The target is a helix-turn-helix transcriptional regulator from Salmonella enterica.

Target sequence: MHMNDDISCLFHSVSLELTSEKVALLIMSDYSKSWTIEELANNLLMSPSLFKKKMYNEVGSITTFINKLKLTEALRRLRTTNESVSKIATFLGYNSVSYFSKVFKKHLDLHPTDLRLKR

Starting nanobody, numbered sequentially along its chain: QGQLVESGGGLVQPGGSLRLSCADAGDNFRRYDMAWYRQAPGKERELVARINLFGFPYYADFVKGRFTISRDNAKSTLYLQMNSLKPEDTAMYYCARGEYFSPEFDYWGQGTRVTVSA

Predicted structure:
């Protein structure tokens, strides 16, 4: 199995016992959707309070967790396709290429275009 | 000198536990995807578990919740906690490292032997 498979393969053998695993599946079903805490909690049939508590215990920051999920897909697309950085950012639900690049730099200490130059 | 050094293997009875470690002496551990593979005598090397650079794990079906892969980027170390060990888990266990989304892993350790027998 190659590491360039989509993130759904990363959770395939897990029983979905964790709240964060269920959130990951929701995010991956529509990367462009801007989810609120209330929407996520409602989809998992939890109060927002319980949802936040479980997510904090599992991953710490919900925002950071979601960004890391999206960056995993960004890395895949940057390595395996010729989609523009702008198209990838839009697909992942980022409102601007500038913000996407900042999130990318924060977690990977690289710009998205650096991955294109090494292909 | 190898860049990946596995440890923690040994002889254990069925139902026992072992924790494997893999230290990466190279730079930029946090940017790599990591994996554990195993190879039993007469069999092909097979994936046990992998974990991407952000910590998202994937497990082979035979693991069935018995093993847990984890990484500590501060210590540049990969772990495999192996519980409820069975005789069929007897194998040489290898640590592997690769750039994210590379089709194959670039570097492999020498392996650590795990023997599960009554």
């Amino acid at each position: 199995m190659h590491m360039n498979d989509d993130i759904s393969c990363l959770f395939h053998s897990v029983s979905l016992e964790l709240t964060s695993e269920k959130v990951a599946l929701l995010i991956m079903s529509d990367y462009s959707k801007s989810w609120t805490i209330e929407e996520l909690a409602n989809n998992l049939l939890m109060s927002p309070s319980l949802f936040k508590k479980k997510m904090y215990n599992e991953v710490g920051s919900i925002t950071t967790f979601i960004n890391k999920l999206k960056l995993t897909e960004a890395l895949r697309r940057l390595r395996t396709t010729n989609e523009s950085v702008s198209k990838i950012a839009t697909f992942l639900g980022y409102n601007s290429v500038s913000y996407f690049s900042k999130v990318f730099k924060k977690h990977l200490d690289l710009h998205p275009t650096d991955l294109r130059l090494k292909r | 000198q190898g860049q990946l050094v596995e440890s923690g293997g040994g002889l254990v009875q069925p139902g026992g536990s072992l924790r494997l470690s893999c230290a990466d002496a190279g730079d930029n551990f946090r940017r790599y995807d990591m994996a554990w593979y195993r190879q039993a005598p007469g069999k092909e090397r097979e994936l046990v578990a992998r974990i991407n650079l952000f910590g998202f794990p994937y497990y082979a079906d035979f693991v069935k919740g018995r093993f847990t892969i984890s990484r500590d980027n501060a210590k540049s170390t990969l772990y495999l906690q192996m519980n409820s060990l069975k005789p069929e888990d007897t194998a040489m266990y290898y640590c592997a490292r690769g750039e994210y989304f590379s089709p194959e892993f670039d570097y492999w350790g020498q392996g650590t032997r795990v023997t599960v027998s009554a």

Every judgment of binding here is computed from predicted structures, and neither structures nor outcomes are measured.

## Step 1: Positions 53, 58 and 101

How do Leu53Ile, Tyr58Glu and Phe101Leu together affect the starting nanobody?

Result: The variant is predicted to bind better and becomes the current lead. In CDR2, residue 53 leaves target Leu75 and only grazes Leu108, while residue 58 trades target Cys9 for Ile7 and Leu10. In CDR3, residue 101 moves from target Thr72, Leu75 and Arg76 to Leu110 and Leu115. The pose shifts, and no single substitution can take the credit.

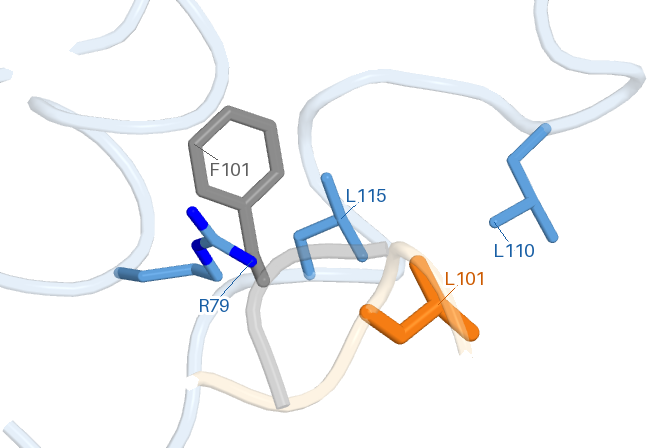
Phe101Leu near target Arg79, Leu110 and Leu115, with the old binder laid onto the new pose (old side chain gray, new orange, target blue). These views use one predicted model apiece and draw its polar contacts as dashes; a bond that most other predictions lack is treated as absent in the text.

## Step 2: Position 103

What does Pro103Trp do in CDR3?

Result: It is expected to hurt greatly. Proline only brushes target Arg79, and with tryptophan the binder cannot be placed reliably. The loop may need proline's rigidity or lack room for a large ring.

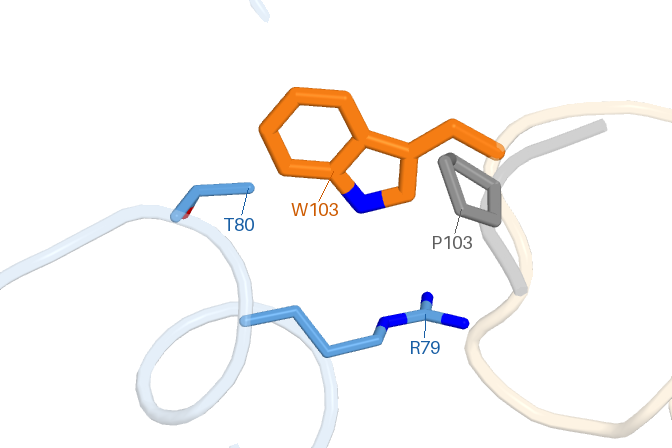
Pro103Trp laid onto the earlier pose, beside target Arg79 and Thr80.

## Step 3: Position 54

How does Phe54Gln fare in CDR2?

Result: This design is predicted to bind far worse. Phenylalanine lies against target Lys68, Leu71, His107 and Leu108, whereas glutamine yields no dependable complex. A polar amide probably suits this leucine-lined patch poorly.

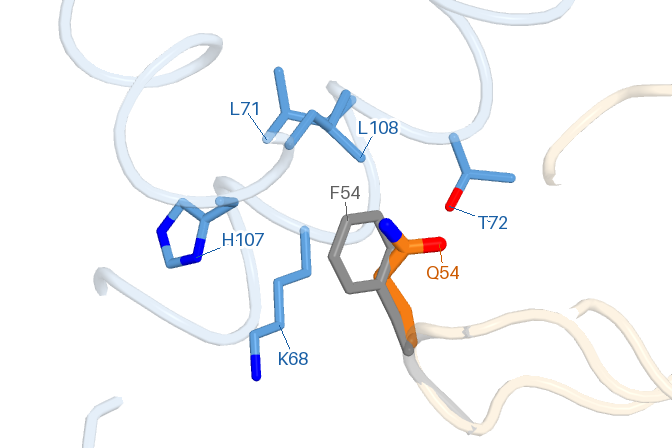
Phe54Gln laid onto the earlier pose, among target Lys68, Leu71, His107 and Leu108.

## Step 4: Position 56

What follows from Phe56Leu in CDR2?

Result: The substitution is expected to help and joins the current lead. The binder adopts a different pose, in which residue 56 keeps target Phe65, Lys68 and Leu69, gives up Leu10 and Phe11, and gains Thr72. A smaller hydrophobic side chain may settle more easily against this helical surface.

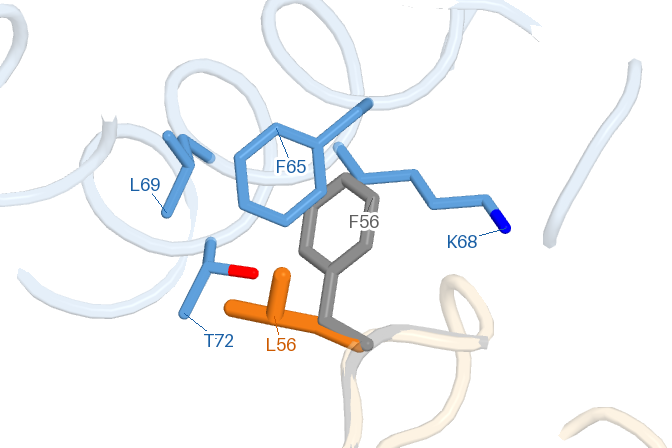
Phe56Leu near target Phe65, Lys68, Leu69 and Thr72, with the old binder laid onto the new pose.

## Step 5: Position 31

What is the effect of Arg31Ile in CDR1?

Result: It is expected to hurt badly. Arginine rests on target Leu110, but isoleucine finds no lasting partner. Reaching this target loop may take a long, flexible side chain.

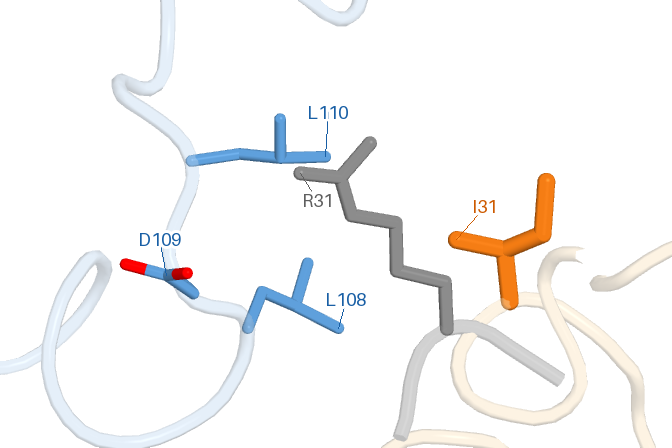
Arg31Ile beside target Leu108, Asp109 and Leu110.

## Step 6: Positions 54, 56 and 101

How does the combination of Phe54Leu, Leu56Trp and Leu101Tyr compare with the current lead?

Result: It is predicted to bind far worse. Residue 54 loses target Lys68, Phe104 and His107, and residue 56 loses Thr72. Residue 101 trades target Leu75 for Arg76 and adds a backbone hydrogen bond to Arg79. As the pose shifts, binder Asn52 loses its hydrogen bond to target Thr72, and framework Lys64 its salt bridge to target Glu21. These losses may matter, but the substitutions' effects cannot be separated.

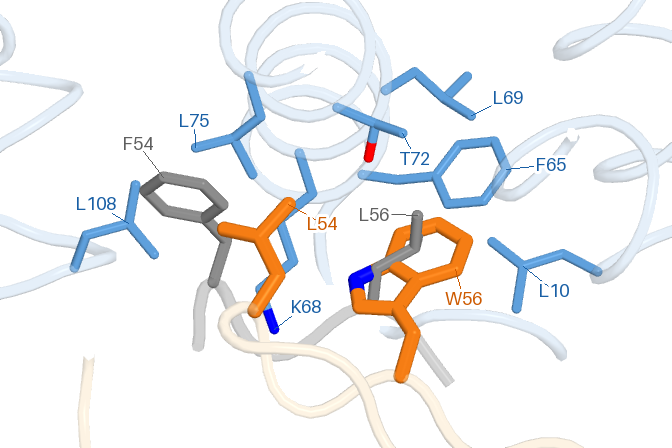
Phe54Leu and Leu56Trp near target Phe65, Lys68, Leu69, Thr72, Leu75 and Leu108.

## Step 7: Position 100

What happens with Tyr100Asp in CDR3?

Result: The variant is predicted to bind much worse. Tyrosine contacts target Leu75 and Leu115, while aspartate leaves the binder's placement uncertain. A short, charged side chain is probably a poor cover for two leucines.

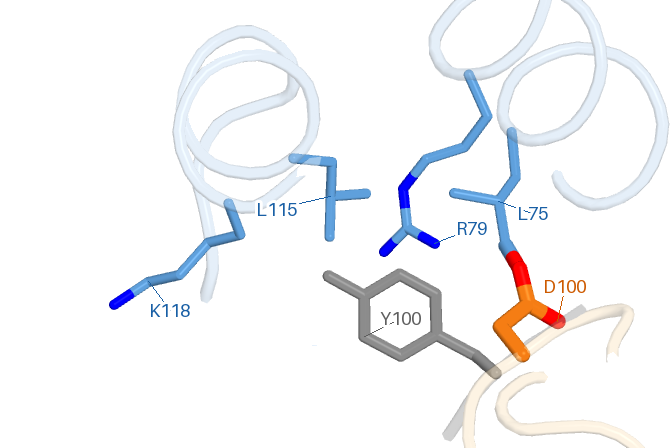
Tyr100Asp with target Leu75, Arg79, Leu115 and Lys118.

## Step 8: Position 52

How does Asn52Asp in CDR2 affect the design?

Result: It is expected to hurt severely. Asparagine hydrogen-bonds to target Thr72, and no trustworthy pose emerges with aspartate. Although similar in size, aspartate adds a charge and its side chain cannot donate a hydrogen bond, either of which could be responsible.

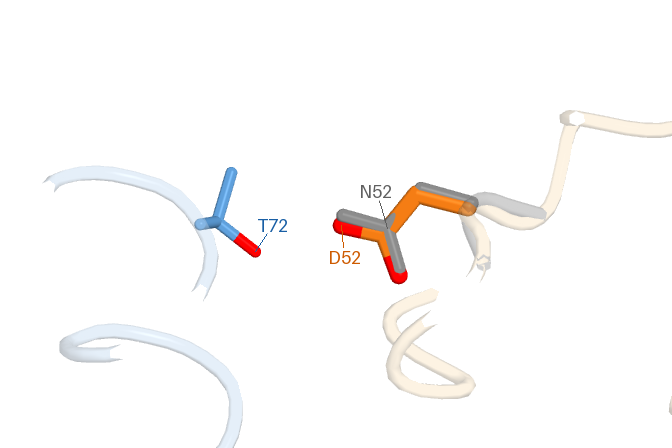
Asn52Asp laid onto the earlier pose, next to target Thr72.

## Step 9: Positions 54, 99 and 101

What do Phe54Val, Glu99Ser and Leu101Phe do together?

Result: The combination is expected to hurt. Residue 54 keeps target Lys68, Leu71, Leu75 and Leu108 but loses Thr72, Phe104 and His107. CDR3 residue 99 has no stable contact before or after, and residue 101 leaves target Leu75 and Arg79 for Lys118. In the shifted pose, binder Asp33 gains a salt bridge to target Arg79, but binder Arg31, Lys64 and Tyr100 part from Leu110, Glu21 and Leu75, respectively. This step alone cannot assign the blame.

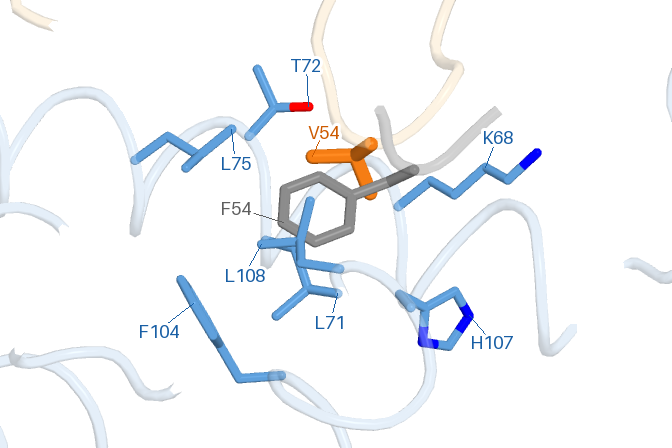
Phe54Val among target Lys68, Leu71, Leu75, Phe104 and Leu108.

## Step 10: Position 56

How does the binder respond to Leu56Ile?

Result: It is predicted to bind far worse. Leucine sits against target Phe65, Lys68, Leu69 and Thr72, yet its isomer gives no reliable arrangement. Isoleucine branches closer to the backbone, which suggests that shape matters here as well as hydrophobicity.

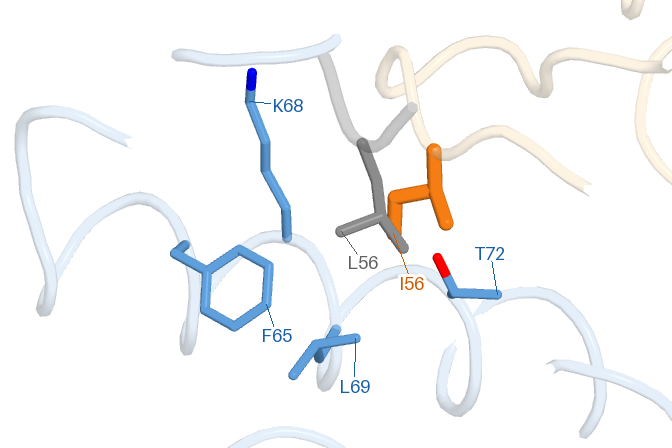
Leu56Ile beside target Phe65, Lys68, Leu69 and Thr72.

## Step 11: Position 54

What does Phe54Val do on its own?

Result: The variant is predicted to bind far better and becomes the current lead. Valine retains only target Lys68, Leu71 and Leu108, but the pose shifts. Binder Arg30 gains a salt bridge to target Asp109, and binder Tyr100 a backbone hydrogen bond to target Arg79. A compact hydrophobic residue may let the other loops seat better. The setback in step 9 therefore seems to come from the accompanying substitutions, or their interplay with valine.

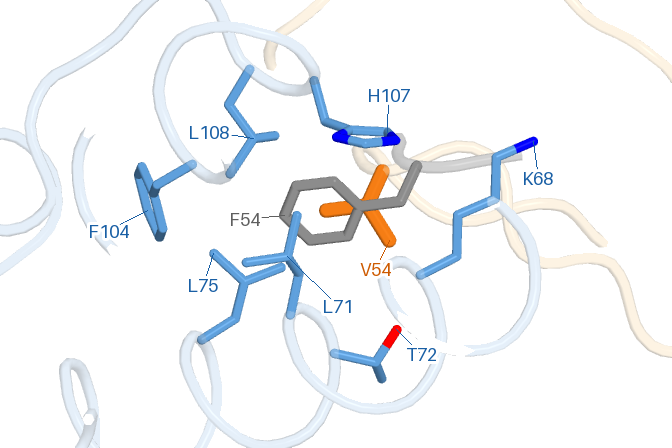
Phe54Val with target Lys68, Leu71, Thr72, Leu75, Phe104, His107 and Leu108.

## Step 12: Position 52

What comes of Asn52Ser?

Result: This substitution is expected to hurt greatly. The hydrogen bond to target Thr72 disappears, perhaps because serine is too short to reach. The binder also shifts, separating its Lys64 from target Glu21 and its Leu101 from target Arg79.

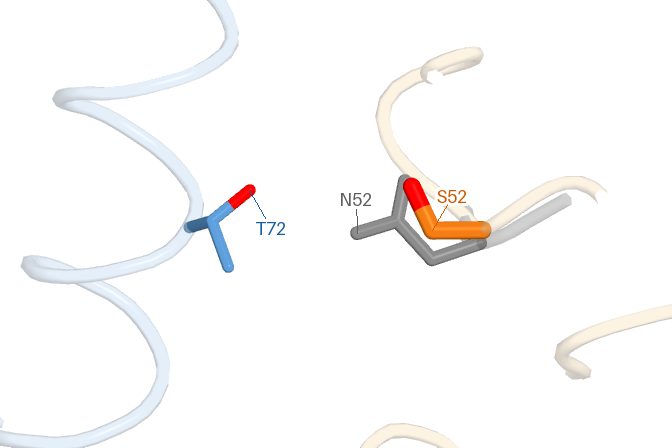
Asn52Ser next to target Thr72.

## Step 13: Position 55

How does Gly55Ser fare in CDR2?

Result: It is predicted to bind about as well as the current lead, which keeps glycine. A glancing contact with target Lys68 becomes a backbone hydrogen bond as the pose shifts. The contacts do not explain why this brings no gain.

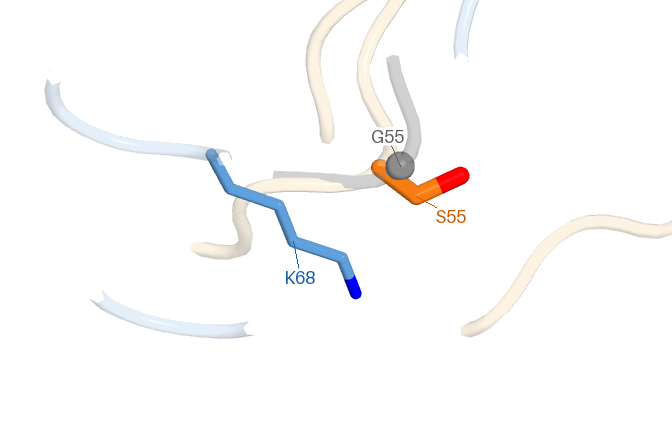
Gly55Ser next to target Lys68.

## Step 14: Position 54

What is the effect of Val54Ala?

Result: Alanine is expected to hurt. It keeps target Leu71 but loses Lys68 and Leu108, and the shifted pose breaks the salt bridge from binder Arg30 to target Asp109. A lone methyl group appears too small for this patch.

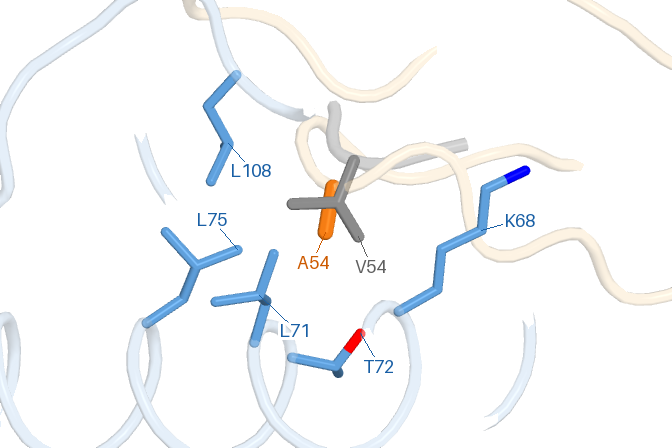
Val54Ala among target Lys68, Leu71, Thr72, Leu75 and Leu108.

## Step 15: Positions 30, 55 and 100

What happens when Arg30Ser, Gly55Arg and Tyr100Glu are combined?

Result: The design is predicted to bind much worse, and its pose is unresolved. In the current lead, Arg30 pairs with target Asp109, Gly55 skims target Lys68, and Tyr100 lies on target Leu75, Arg79 and Leu115, hydrogen-bonding to the last two. Removing a salt bridge, putting positive charge near a lysine and replacing a ring with an acid could each contribute.

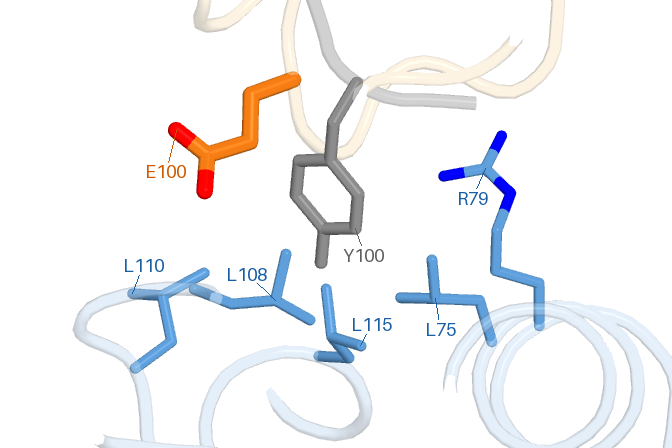
Tyr100Glu near target Leu75, Arg79, Leu108, Leu110 and Leu115.

## Step 16: Positions 31, 53 and 101

How do Arg31Phe, Ile53Pro and Leu101Phe fare together?

Result: They are expected to hurt badly. Residue 31 keeps target Leu110 and adds Leu115, and residue 101 keeps target Leu75 and Arg79 and adds Arg76. However, residue 53 loses target Leu75 and nearly lets go of Leu108, while the shifted pose separates binder Lys64 from target Glu21. The losses may outweigh the added aromatic contacts, though no single cause is isolated.

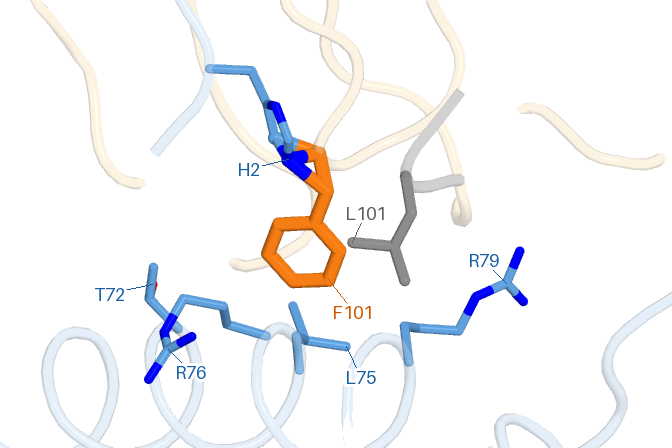
Leu101Phe near target Thr72, Leu75, Arg76 and Arg79.

## What the predictions favor

The best design comes from step 11 and is predicted to bind far better than the starting nanobody. It carries Leu53Ile, Phe54Val, Phe56Leu, Tyr58Glu and Phe101Leu.

Final sequence: QGQLVESGGGLVQPGGSLRLSCADAGDNFRRYDMAWYRQAPGKERELVARINIVGLPEYADFVKGRFTISRDNAKSTLYLQMNSLKPEDTAMYYCARGEYLSPEFDYWGQGTRVTVSA

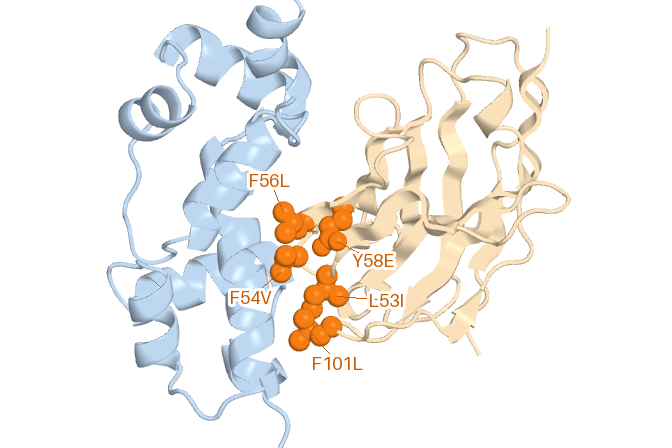
The final complex, with the target pale blue, the binder pale orange and side chains that differ from the start as orange spheres.

The predictions favor modestly sized aliphatic side chains in CDR2 against the target's helices. Binder Val54 fits against target Lys68, Leu71 and Leu108, and binder Leu56 against Phe65, Lys68 and Leu69. In CDR3, they favor keeping Tyr100 over target Leu75, Arg79 and Leu115. Binder Ile53 and Leu101 also meet target Leu75, though neither is tested alone.

Around this core, the models prefer the neutral amide of binder Asn52 at target Thr72 and the long side chain of binder Arg31 at target Leu110. Salt bridges link binder Arg30, Lys64 and Glu99 to target Asp109, Glu21 and Arg79, respectively, although their individual value is untested.

The predictions argue against glutamine, alanine or a return to phenylalanine at binder position 54, isoleucine at 31 or 56, aspartate or serine at 52, aspartate at 100 and tryptophan at 103. Overall, they favor side chains of suitable size and shape over those that simply touch more of the target.